Minibinder against a DinB family protein: mutant notes

The target is a DinB family protein from Xanthocytophaga, and the sequence shown may be one domain of it.

Target sequence: MQLQSLVQQLETIYNGEPWYGDSVLQKVNVITTKDAYYKVGPEVHCIAEIVAHMTIWRNALIQWLKGNDEYNVKFDSEEEWPPFRDVKGIGWESLKANLAQSQEDIIALLKNQPDTLLTKRMGPKQYTLKFLLEGIIEHDVYHLGQIGLLVRLAKMSIV

Starting binder, 63 residues: QKELMIELLKELQKWDPPGPPGDREFLIKFVEFVDNDGFTDVHLSEILAALRESRRRRRRRRR

Co-folded model of the target and the binder:
Amino acid sequence: MQLQSLVQQLETIYNGEPWYGDSVLQKVNVITTKDAYYKVGPEVHCIAEIVAHMTIWRNALIQWLKGNDEYNVKFDSEEEWPPFRDVKGIGWESLKANLAQSQEDIIALLKNQPDTLLTKRMGPKQYTLKFLLEGIIEHDVYHLGQIGLLVRLAKMSIV
Amino acid sequence: QKELMIELLKELQKWDPPGPPGDREFLIKFVEFVDNDGFTDVHLSEILAALRESRRRRRRRRR
Repeated sequence: MQLQSLVQQLETIYNGEPWYGDSVLQKVNVITTKDAYYKVGPEVHCIAEIVAHMTIWRNALIQWLKGNDEYNVKFDSEEEWPPFRDVKGIGWESLKANLAQSQEDIIALLKNQPDTLLTKRMGPKQYTLKFLLEGIIEHDVYHLGQIGLLVRLAKMSIV
Repeated sequence: QKELMIELLKELQKWDPPGPPGDREFLIKFVEFVDNDGFTDVHLSEILAALRESRRRRRRRRR
């Protein structure tokens, strides 16, 4: 079943055992608050900002799955990338919990759904569910690489 | 090595499309290199070059 295979991939990257490295949960569970907010430079997003971003896009998919086709996240805006100050105000433990909740909500909405759902178009751009799920999965891999680099850089900054 | 990692982050963060980024094989190899601590400045340079090539393909889609 193609849909449930994509759901399995999303589960594996988040809290399973990906063959190529750590899952999202494995990485964030060992990252300290200090390291999560480490800013390499003003134009480079930190780990906490990336986690907030991952949640924002998951929440967009959740809205679209619930039928809210008008829900929009403006690309390259504060809706997609909240300011560092706002992310700092949320707190690292809350950011992790929000991501976990968004993951659980997506899995619950897709569980036991038929493969025909994959061709359903949703959201203001009318992308298919297949396109969106493949996007989230590949973005998680993309962000895992970034998180790994940021951890290394944060540890190098200790004097 | 630090400067190469920073450059790579800057290139990665310029590129965040809403759909599949493409080239999943590259992304998986990238994560594997980062997580396994076996990579060097040569590997970082190769990863950066591959990322710039992938971004060039993605830019064609957006134009």

Every structure and every verdict on binding on this page is computed; nothing here has been measured.

1. The first mutant carries Q to L at position 13, in helix 1, and V to S at position 34, in helix 2. It is predicted to bind far more weakly than the starting design, which remains the current lead. In the lead, binder Q13 touches target V44 and H45 and makes hydrogen bonds to Q146 and to the backbone of H45, while V34 rests against G148 and L149. The mutant has no reliably predicted placement, so its contacts cannot be compared. A likely reason is that leucine cannot make the hydrogen bonds of Q13, and serine offers less greasy surface than valine; the two effects are not separated.

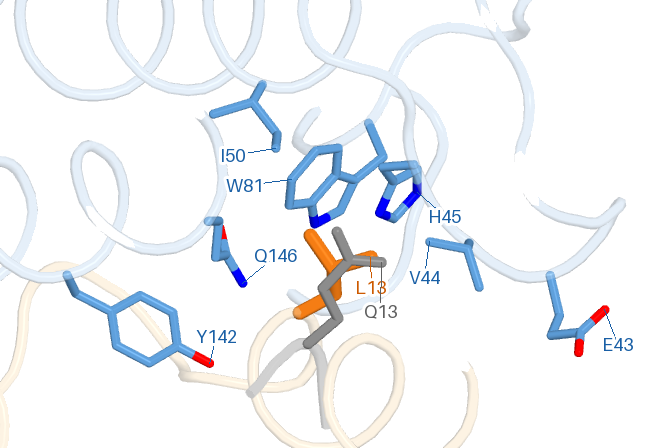
Q to L at position 13, with the old side chain in gray, the new one in orange and target residues, including V44, H45 and Q146, in blue. Here and below, any dashes link polar atoms that lie close in one sampled model; some don't hold up in repeat predictions, and the text doesn't count them.

2. Here G becomes Y at position 19, in the loop after helix 1, and I becomes E at position 28, in helix 2. The pair is predicted to improve binding, and both mutations are carried forward. G19 makes a backbone hydrogen bond to target H139; Y19 gives that up and lies against L132 and G135 instead. E28 touches the same two residues as I28 did, W19 and Y20. Nearby, binder E32 gains contact with W19 and a backbone-to-backbone hydrogen bond with Y20. The larger tyrosine probably adds contact surface that glycine lacks, but the gain belongs to the pair.

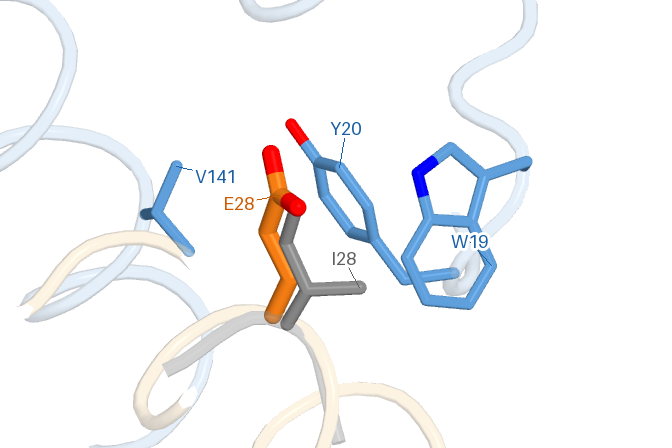
I to E at position 28, shown with target residues W19, Y20 and V141.

3. Three mutations come together: L to M at position 12 and Q to S at position 13, both in helix 1, and G to I at position 22, in the loop before helix 2. The mutant is expected to enhance affinity and becomes the current lead. M12 keeps everything L12 had, namely a backbone hydrogen bond to target Y142 and contact with Y142 and Q146. S13 still bonds to the backbone of H45 and touches H45, but no longer reaches V44. I22 loses the marginal contact G22 had with E138. Elsewhere Y19 gains F131, while P17 loses F75 and L27 loses V141. These contacts do not explain the improvement; they show only that a small polar residue can keep the bond at H45.

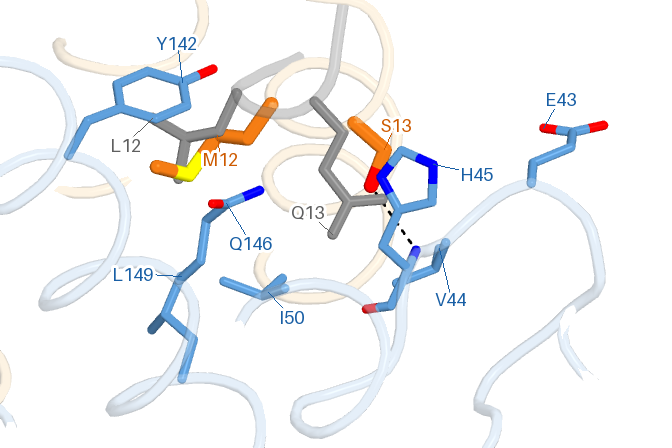
Q to S at position 13 and L to M at position 12, with target residues including V44, H45, Y142 and Q146.

4. This mutant places lysine at two positions in helix 2, L to K at 27 and N to K at 36. Predicted affinity decreases, and the lead is unchanged. L27 lies against target Y142. K27 holds that contact, adds V141 and E138, and forms a salt bridge with E138. N36 has only a marginal contact with R152, whereas K36 makes a backbone hydrogen bond to it. More contacts, then, come with a poorer prediction. One possible reason is that K36 brings a positive charge close to the positively charged R152, though this mutant alone cannot say which lysine is at fault.

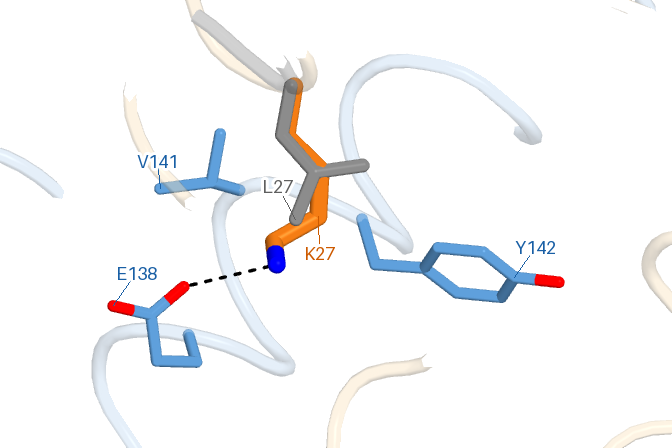
L to K at position 27, shown with target residues E138, V141 and Y142.

5. A single mutation, D to L at position 35 in helix 2, is tested. It is predicted to bind more tightly, and L35 is carried forward. D35 touches target G21, bonds to the backbone of D22 and forms a salt bridge with K27, but it also sits near the like-charged D22. L35 gives up the polar links and lies against Y20, G21 and K27. Around it, E28 gains a hydrogen bond to W19 and L27 regains V141, while P18, K29 and F30 each lose a contact. The likely gain is greasy contact with Y20 and relief from the repulsion at D22, which together seem to outweigh the lost salt bridge.

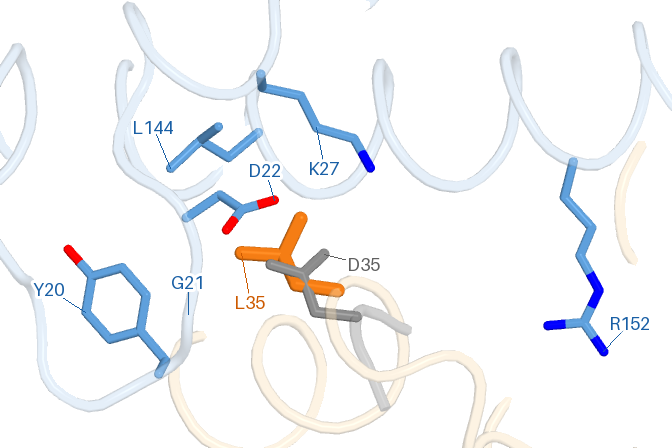
D to L at position 35, with target residues including Y20, G21, D22 and K27.

6. P changes to F at position 21, in the loop before helix 2, and R to V at position 24, near the start of that helix. The double mutant is expected to hurt binding badly, and the lead stands. P21 touches target Y142; F21 moves to E138, with contact and a backbone hydrogen bond. R24 makes a hydrogen bond to Q9 and touches E138, and V24 keeps only the E138 contact. Valine has neither the charge to complement acidic E138 nor a polar group to reach Q9, which may account for part of the loss. The share due to F21 is unknown.

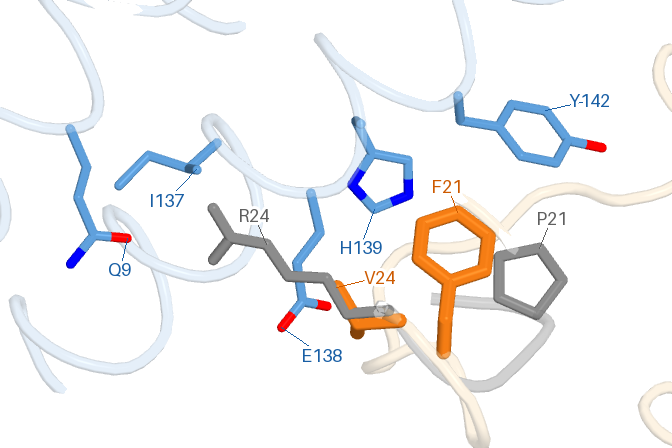
R to V at position 24 and P to F at position 21, with target residues including Q9, E138, H139 and Y142.

7. The mutations are K to E at position 2 in helix 1, W to Y at position 15 in the loop that follows, and I to F at position 47 in helix 3. Together they are predicted to improve binding, and all three enter the current lead. E2 touches the same target residues as K2, L153 and M156. Y15 keeps the contact of W15 with Y142 and adds H139. Neither I47 nor F47 has a steady contact with the target. P18 also regains F75. The added H139 contact may contribute, since tyrosine is both aromatic and polar, but the three mutations are not tested apart.

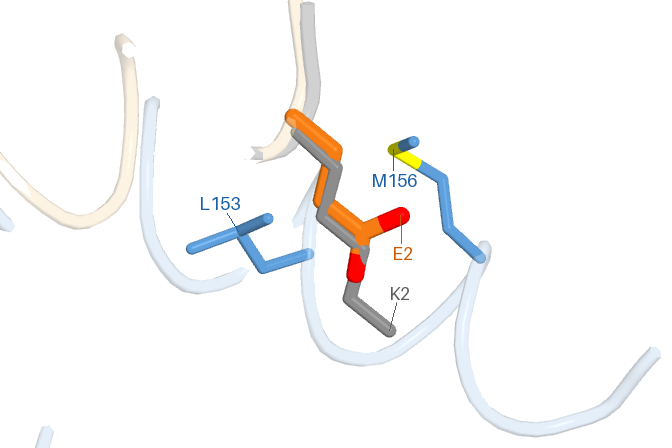
K to E at position 2, shown with target residues L153 and M156.

8. L to N at position 51, in helix 3, is tested alone. Predicted affinity is essentially unchanged, so the lead is kept. L51 has only a marginal contact with target Y142; N51 touches it properly and forms a hydrogen bond to it, and F47 now touches Y142 too. At the same time M12 loses its backbone hydrogen bond to that same tyrosine. The likely reading is an exchange, one polar link gained and another lost.

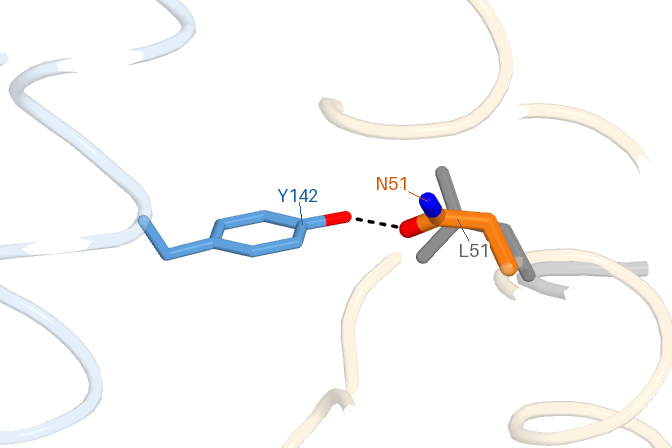
L to N at position 51, shown with target residue Y142.

9. Three mutations are combined: L to K at position 27 and E to Y at position 32, both in helix 2, and F to V at position 39 in the loop beyond it. The mutant is predicted to bind about as well as the lead, which does not change. K27 keeps target V141 and Y142 and adds a salt bridge with E138. Y32 touches W19 and Y20, just as E32 does. V39 drops L149 and keeps only a marginal contact with R152, as might be expected of a smaller side chain. The new salt bridge brings no visible net benefit.

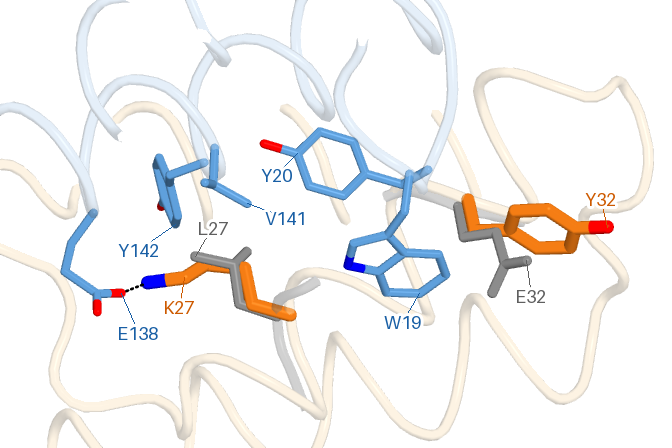
L to K at position 27 and E to Y at position 32, with target residues W19, Y20, E138, V141 and Y142.

10. In helix 2, E becomes W at position 28 and V becomes D at position 34. Binding is predicted to be severely impaired, and the lead remains. W28 still touches target W19 and Y20 but loses the hydrogen bond E28 makes to W19. D34 leaves G148 and L149 and forms a salt bridge with K27 instead. Putting a charged side chain where valine met greasy L149 is a plausible cost, and the new salt bridge evidently does not rescue the pair. How the damage divides between the two positions is open.

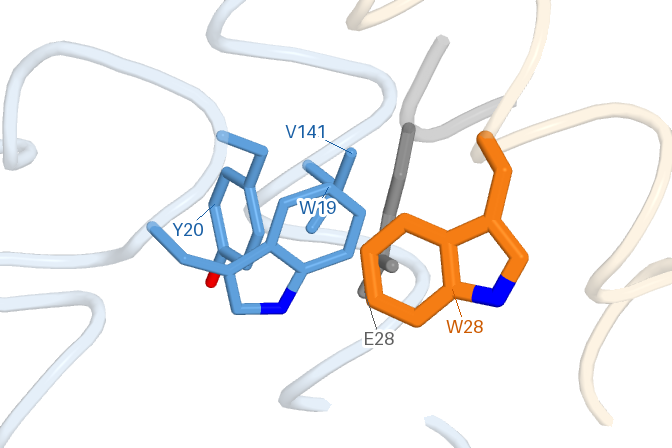
E to W at position 28, shown with target residues W19, Y20 and V141.

11. This mutant has M to K at position 12, in helix 1, and P to T at position 17, in the loop after it. It is expected to reduce affinity greatly, so neither mutation is kept. In the lead, M12 touches target Y142 and Q146 and makes a backbone hydrogen bond to Y142, and P17 makes a backbone hydrogen bond to H139. The mutant's placement is not predicted with any confidence, so the fate of these contacts is unknown. Lysine's charge probably suits the site of M12 poorly, but threonine at 17 may matter as well.

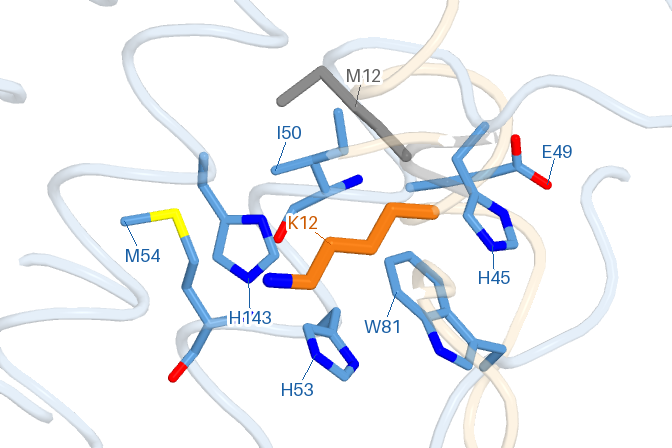
M to K at position 12, with the mutant laid onto the earlier design's pose and target residues including H45, I50 and H143.

12. L to K at position 27 and E to Y at position 32 return without the change at 39. The mutant is predicted to bind no better and no worse than the lead, which stays in place. K27 again forms a salt bridge with target E138, now with a hydrogen bond to its backbone, and still touches V141 and Y142. Y32 again covers W19 and Y20. Y15, however, loses H139. Lysine does suit acidic E138 by charge, but this seems only to make up for the leucine it replaces.

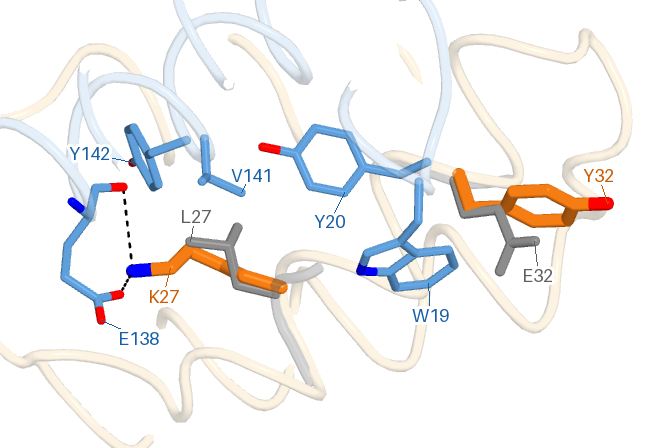
L to K at position 27 and E to Y at position 32, with target residues W19, Y20, E138, V141 and Y142.

13. Y to F at position 15, in the loop after helix 1, is paired with R to W at position 58, in helix 3. No real change in affinity is predicted, and the lead is retained. F15 still touches target Y142 but loses H139. Position 58 has no steady contact with the target before or after. An aromatic ring at 15 appears to be enough to hold Y142, with the tyrosine's hydroxyl adding little.

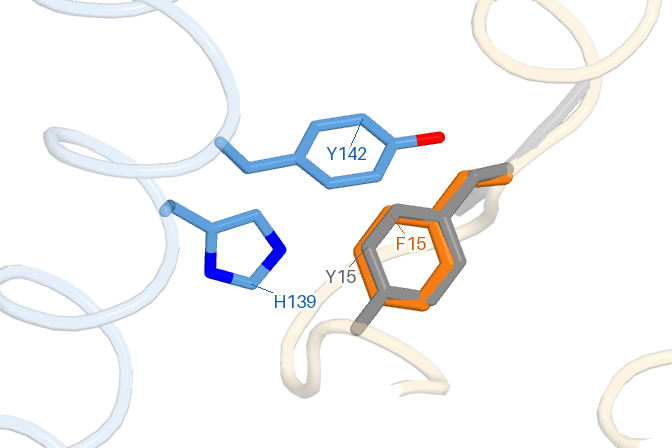
Y to F at position 15, shown with target residues H139 and Y142.

14. The mutations are I to T at position 6 in helix 1, F to L at position 30 in helix 2, and L to F at position 51 in helix 3. The triple mutant is predicted to bind much more weakly, and the lead is unchanged. T6 keeps target V40 but loses L153. L30 gains V141 and Y142, where F30 had only a marginal contact with L149, and F51 settles against Y142. The whole binder also shifts on the target, and Y15 loses H139. Threonine is smaller and more polar than isoleucine, which may weaken the greasy contact at L153, but the shift prevents a clean assignment.

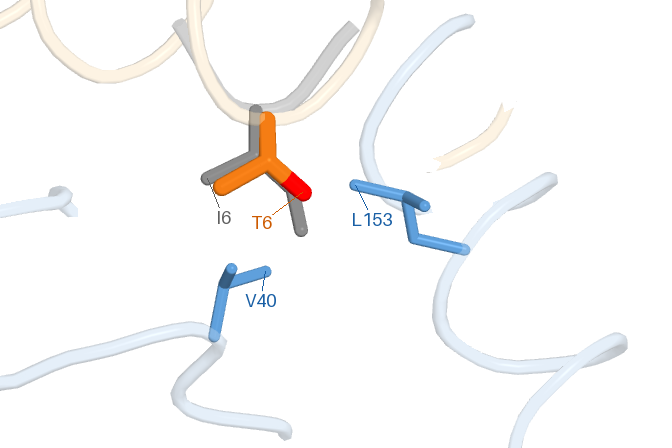
I to T at position 6, shown with target residues V40 and L153.

15. One mutation is tested, L to M at position 8 in helix 1. It is predicted to impair binding, and L8 stays. L8 sits firmly against target L149, while M8 has only a marginal contact with it. Both side chains are greasy, so the difference probably lies in shape and fit rather than polarity.

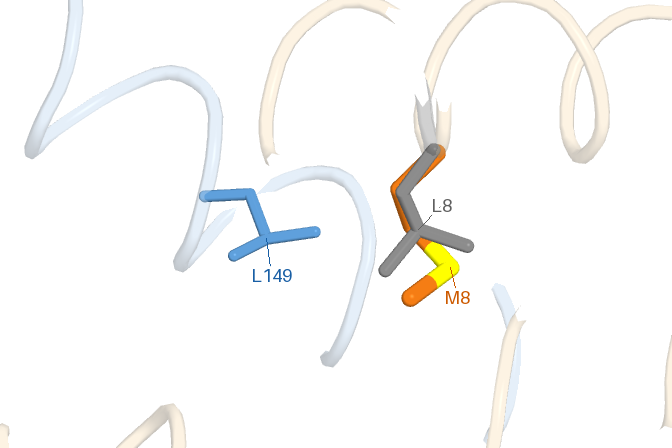
L to M at position 8, shown with target residue L149.

16. Three positions change: R to V at 24 and L to R at 35, both in helix 2, and D to T at 37 in the loop after it. Predicted affinity decreases sharply, and the lead holds. V24 has no steady contact, so the hydrogen bond to target Q9 and the contact with E138 both go. R35 keeps Y20 but loses G21 and K27. T37 loses the salt bridge D37 makes with R152. Charge offers a simple reading: R35 shares the positive charge of K27, and T37 has none to offer R152. The three losses cannot be weighed separately.

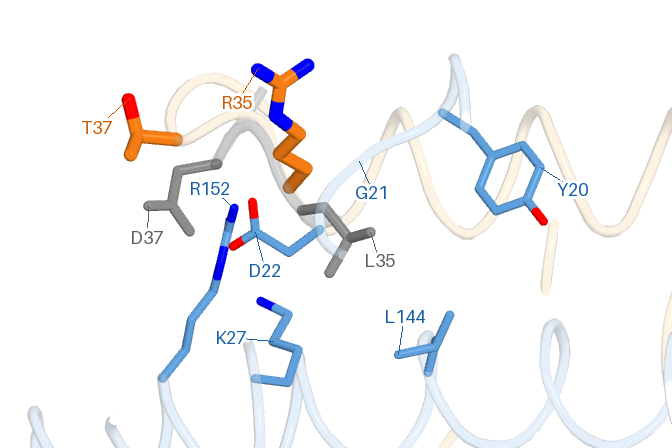
L to R at position 35 and D to T at position 37, with target residues including Y20, G21, K27 and R152.

17. I to A at position 6 and S to Q at position 13, in helix 1, are joined by E to Q at position 32 in helix 2. The mutant is expected to hurt binding severely, and none of it is kept. All three positions lose their steady contacts: A6 no longer reaches target V40 or L153, Q13 loses its hydrogen bonds and contact at H45, and Q32 leaves W19 and Y20. The binder shifts, and M5, L9 and K10 lose contacts too. Alanine's small size may loosen the grip at position 6, but with the whole pose moved, no single mutation can be blamed.

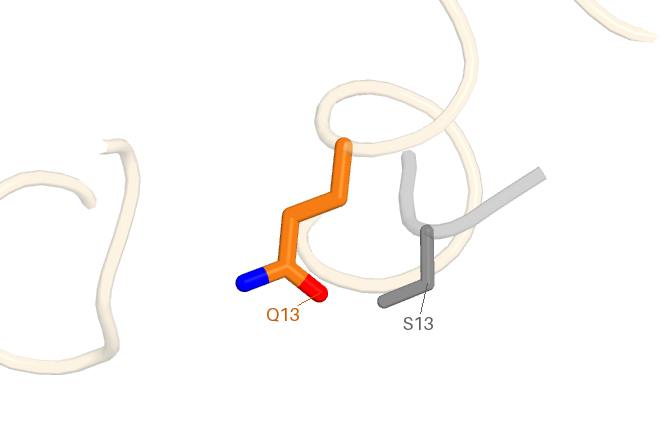
S to Q at position 13, with the old binder laid onto the new pose and no target residue close enough to be drawn.

18. E to Y at position 32, in helix 2, is now tested by itself. It is predicted to leave binding about where it was, and the lead keeps E32. Both side chains touch target W19 and Y20, and the only other listed change is that Y15 loses H139. Tyrosine's ring might be expected to favor these two aromatic residues, yet no advantage appears. This also suggests that L to K at 27, tested on top of Y32 in mutant 12, is itself close to neutral.

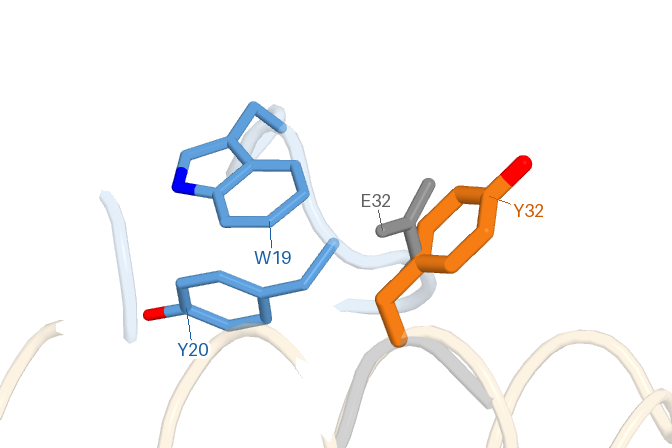
E to Y at position 32, shown with target residues W19 and Y20.

19. P to F at position 18, in the loop after helix 1, is combined with E to Y at position 32. Predicted affinity again shows no meaningful change, and the lead is not replaced. P18 touches target F75 and F131. F18 keeps F131, drops F75 and reaches W57 and Y127. Y32 covers W19 and Y20 as before. The larger aromatic side chain finds aromatic neighbors, but proline seems to serve this spot equally well.

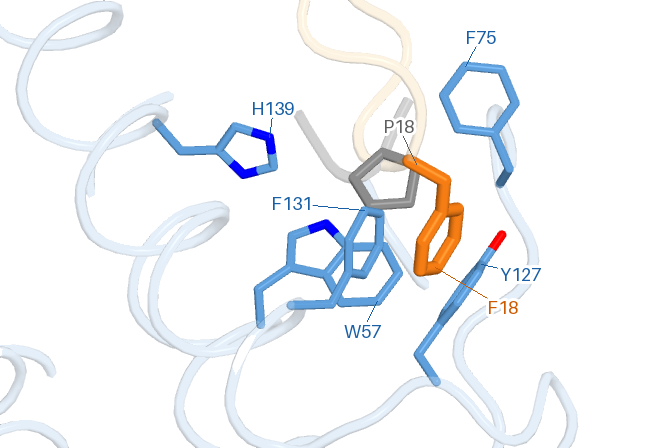
P to F at position 18, with target residues W57, F75, Y127, F131 and H139.

The best design overall is mutant 7, which is predicted to bind far more tightly than the starting binder. It differs from it by K2E, L12M, Q13S, W15Y, G19Y, G22I, I28E, D35L and I47F.

Final binder: QEELMIELLKEMSKYDPPYPPIDREFLEKFVEFVLNDGFTDVHLSEFLAALRESRRRRRRRRR

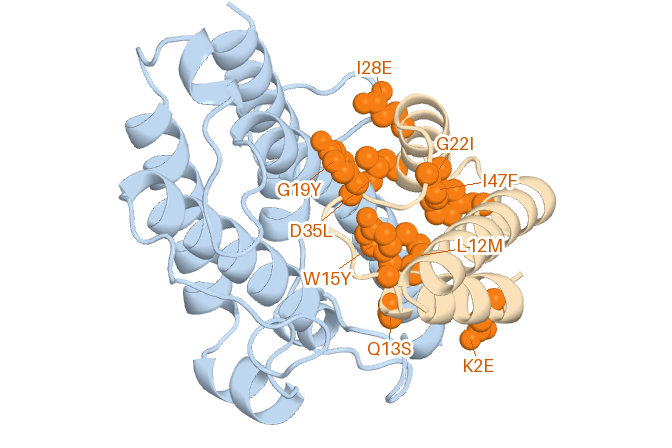
The whole final complex, with the target in pale blue, the binder in pale orange and the side chains that differ from the start as orange spheres.

What this target wants from a binder

The predictions favor a greasy face on helix 1. L8 against target L149 is the clearest case, since even methionine there is predicted to be worse. I6, against V40 and L153, and M12, against Y142 and Q146, also look worth keeping, though their replacements were tested only alongside other mutations. Position 13 favors a small polar side chain that can bond to the backbone of H45. Serine sits in the lead, and leucine appears only in a mutant that fails.

In the loop after helix 1, an aromatic residue at 15 suits Y142, and tyrosine at 19 comes with an improvement it shares with E28. Position 18 accepts proline or phenylalanine.

On helix 2, leucine at 35 is the best-supported choice, favored over aspartate in a direct comparison beside Y20, G21 and K27. Arginine at 24, facing Q9 and E138, is best kept, as valine appears there in two mutants that fare far worse. Valine at 34 meets G148 and L149, and both serine and aspartate there accompany large losses. Position 27 tolerates leucine or lysine, and 32 tolerates glutamate or tyrosine. D37, just past the helix, offers a charge that matches R152.

The predictions advise against polar or charged residues at greasy contacts, and against positive charge near K27 or R152. They also warn against counting contacts: several mutants gain a salt bridge or hydrogen bond without any predicted gain in binding.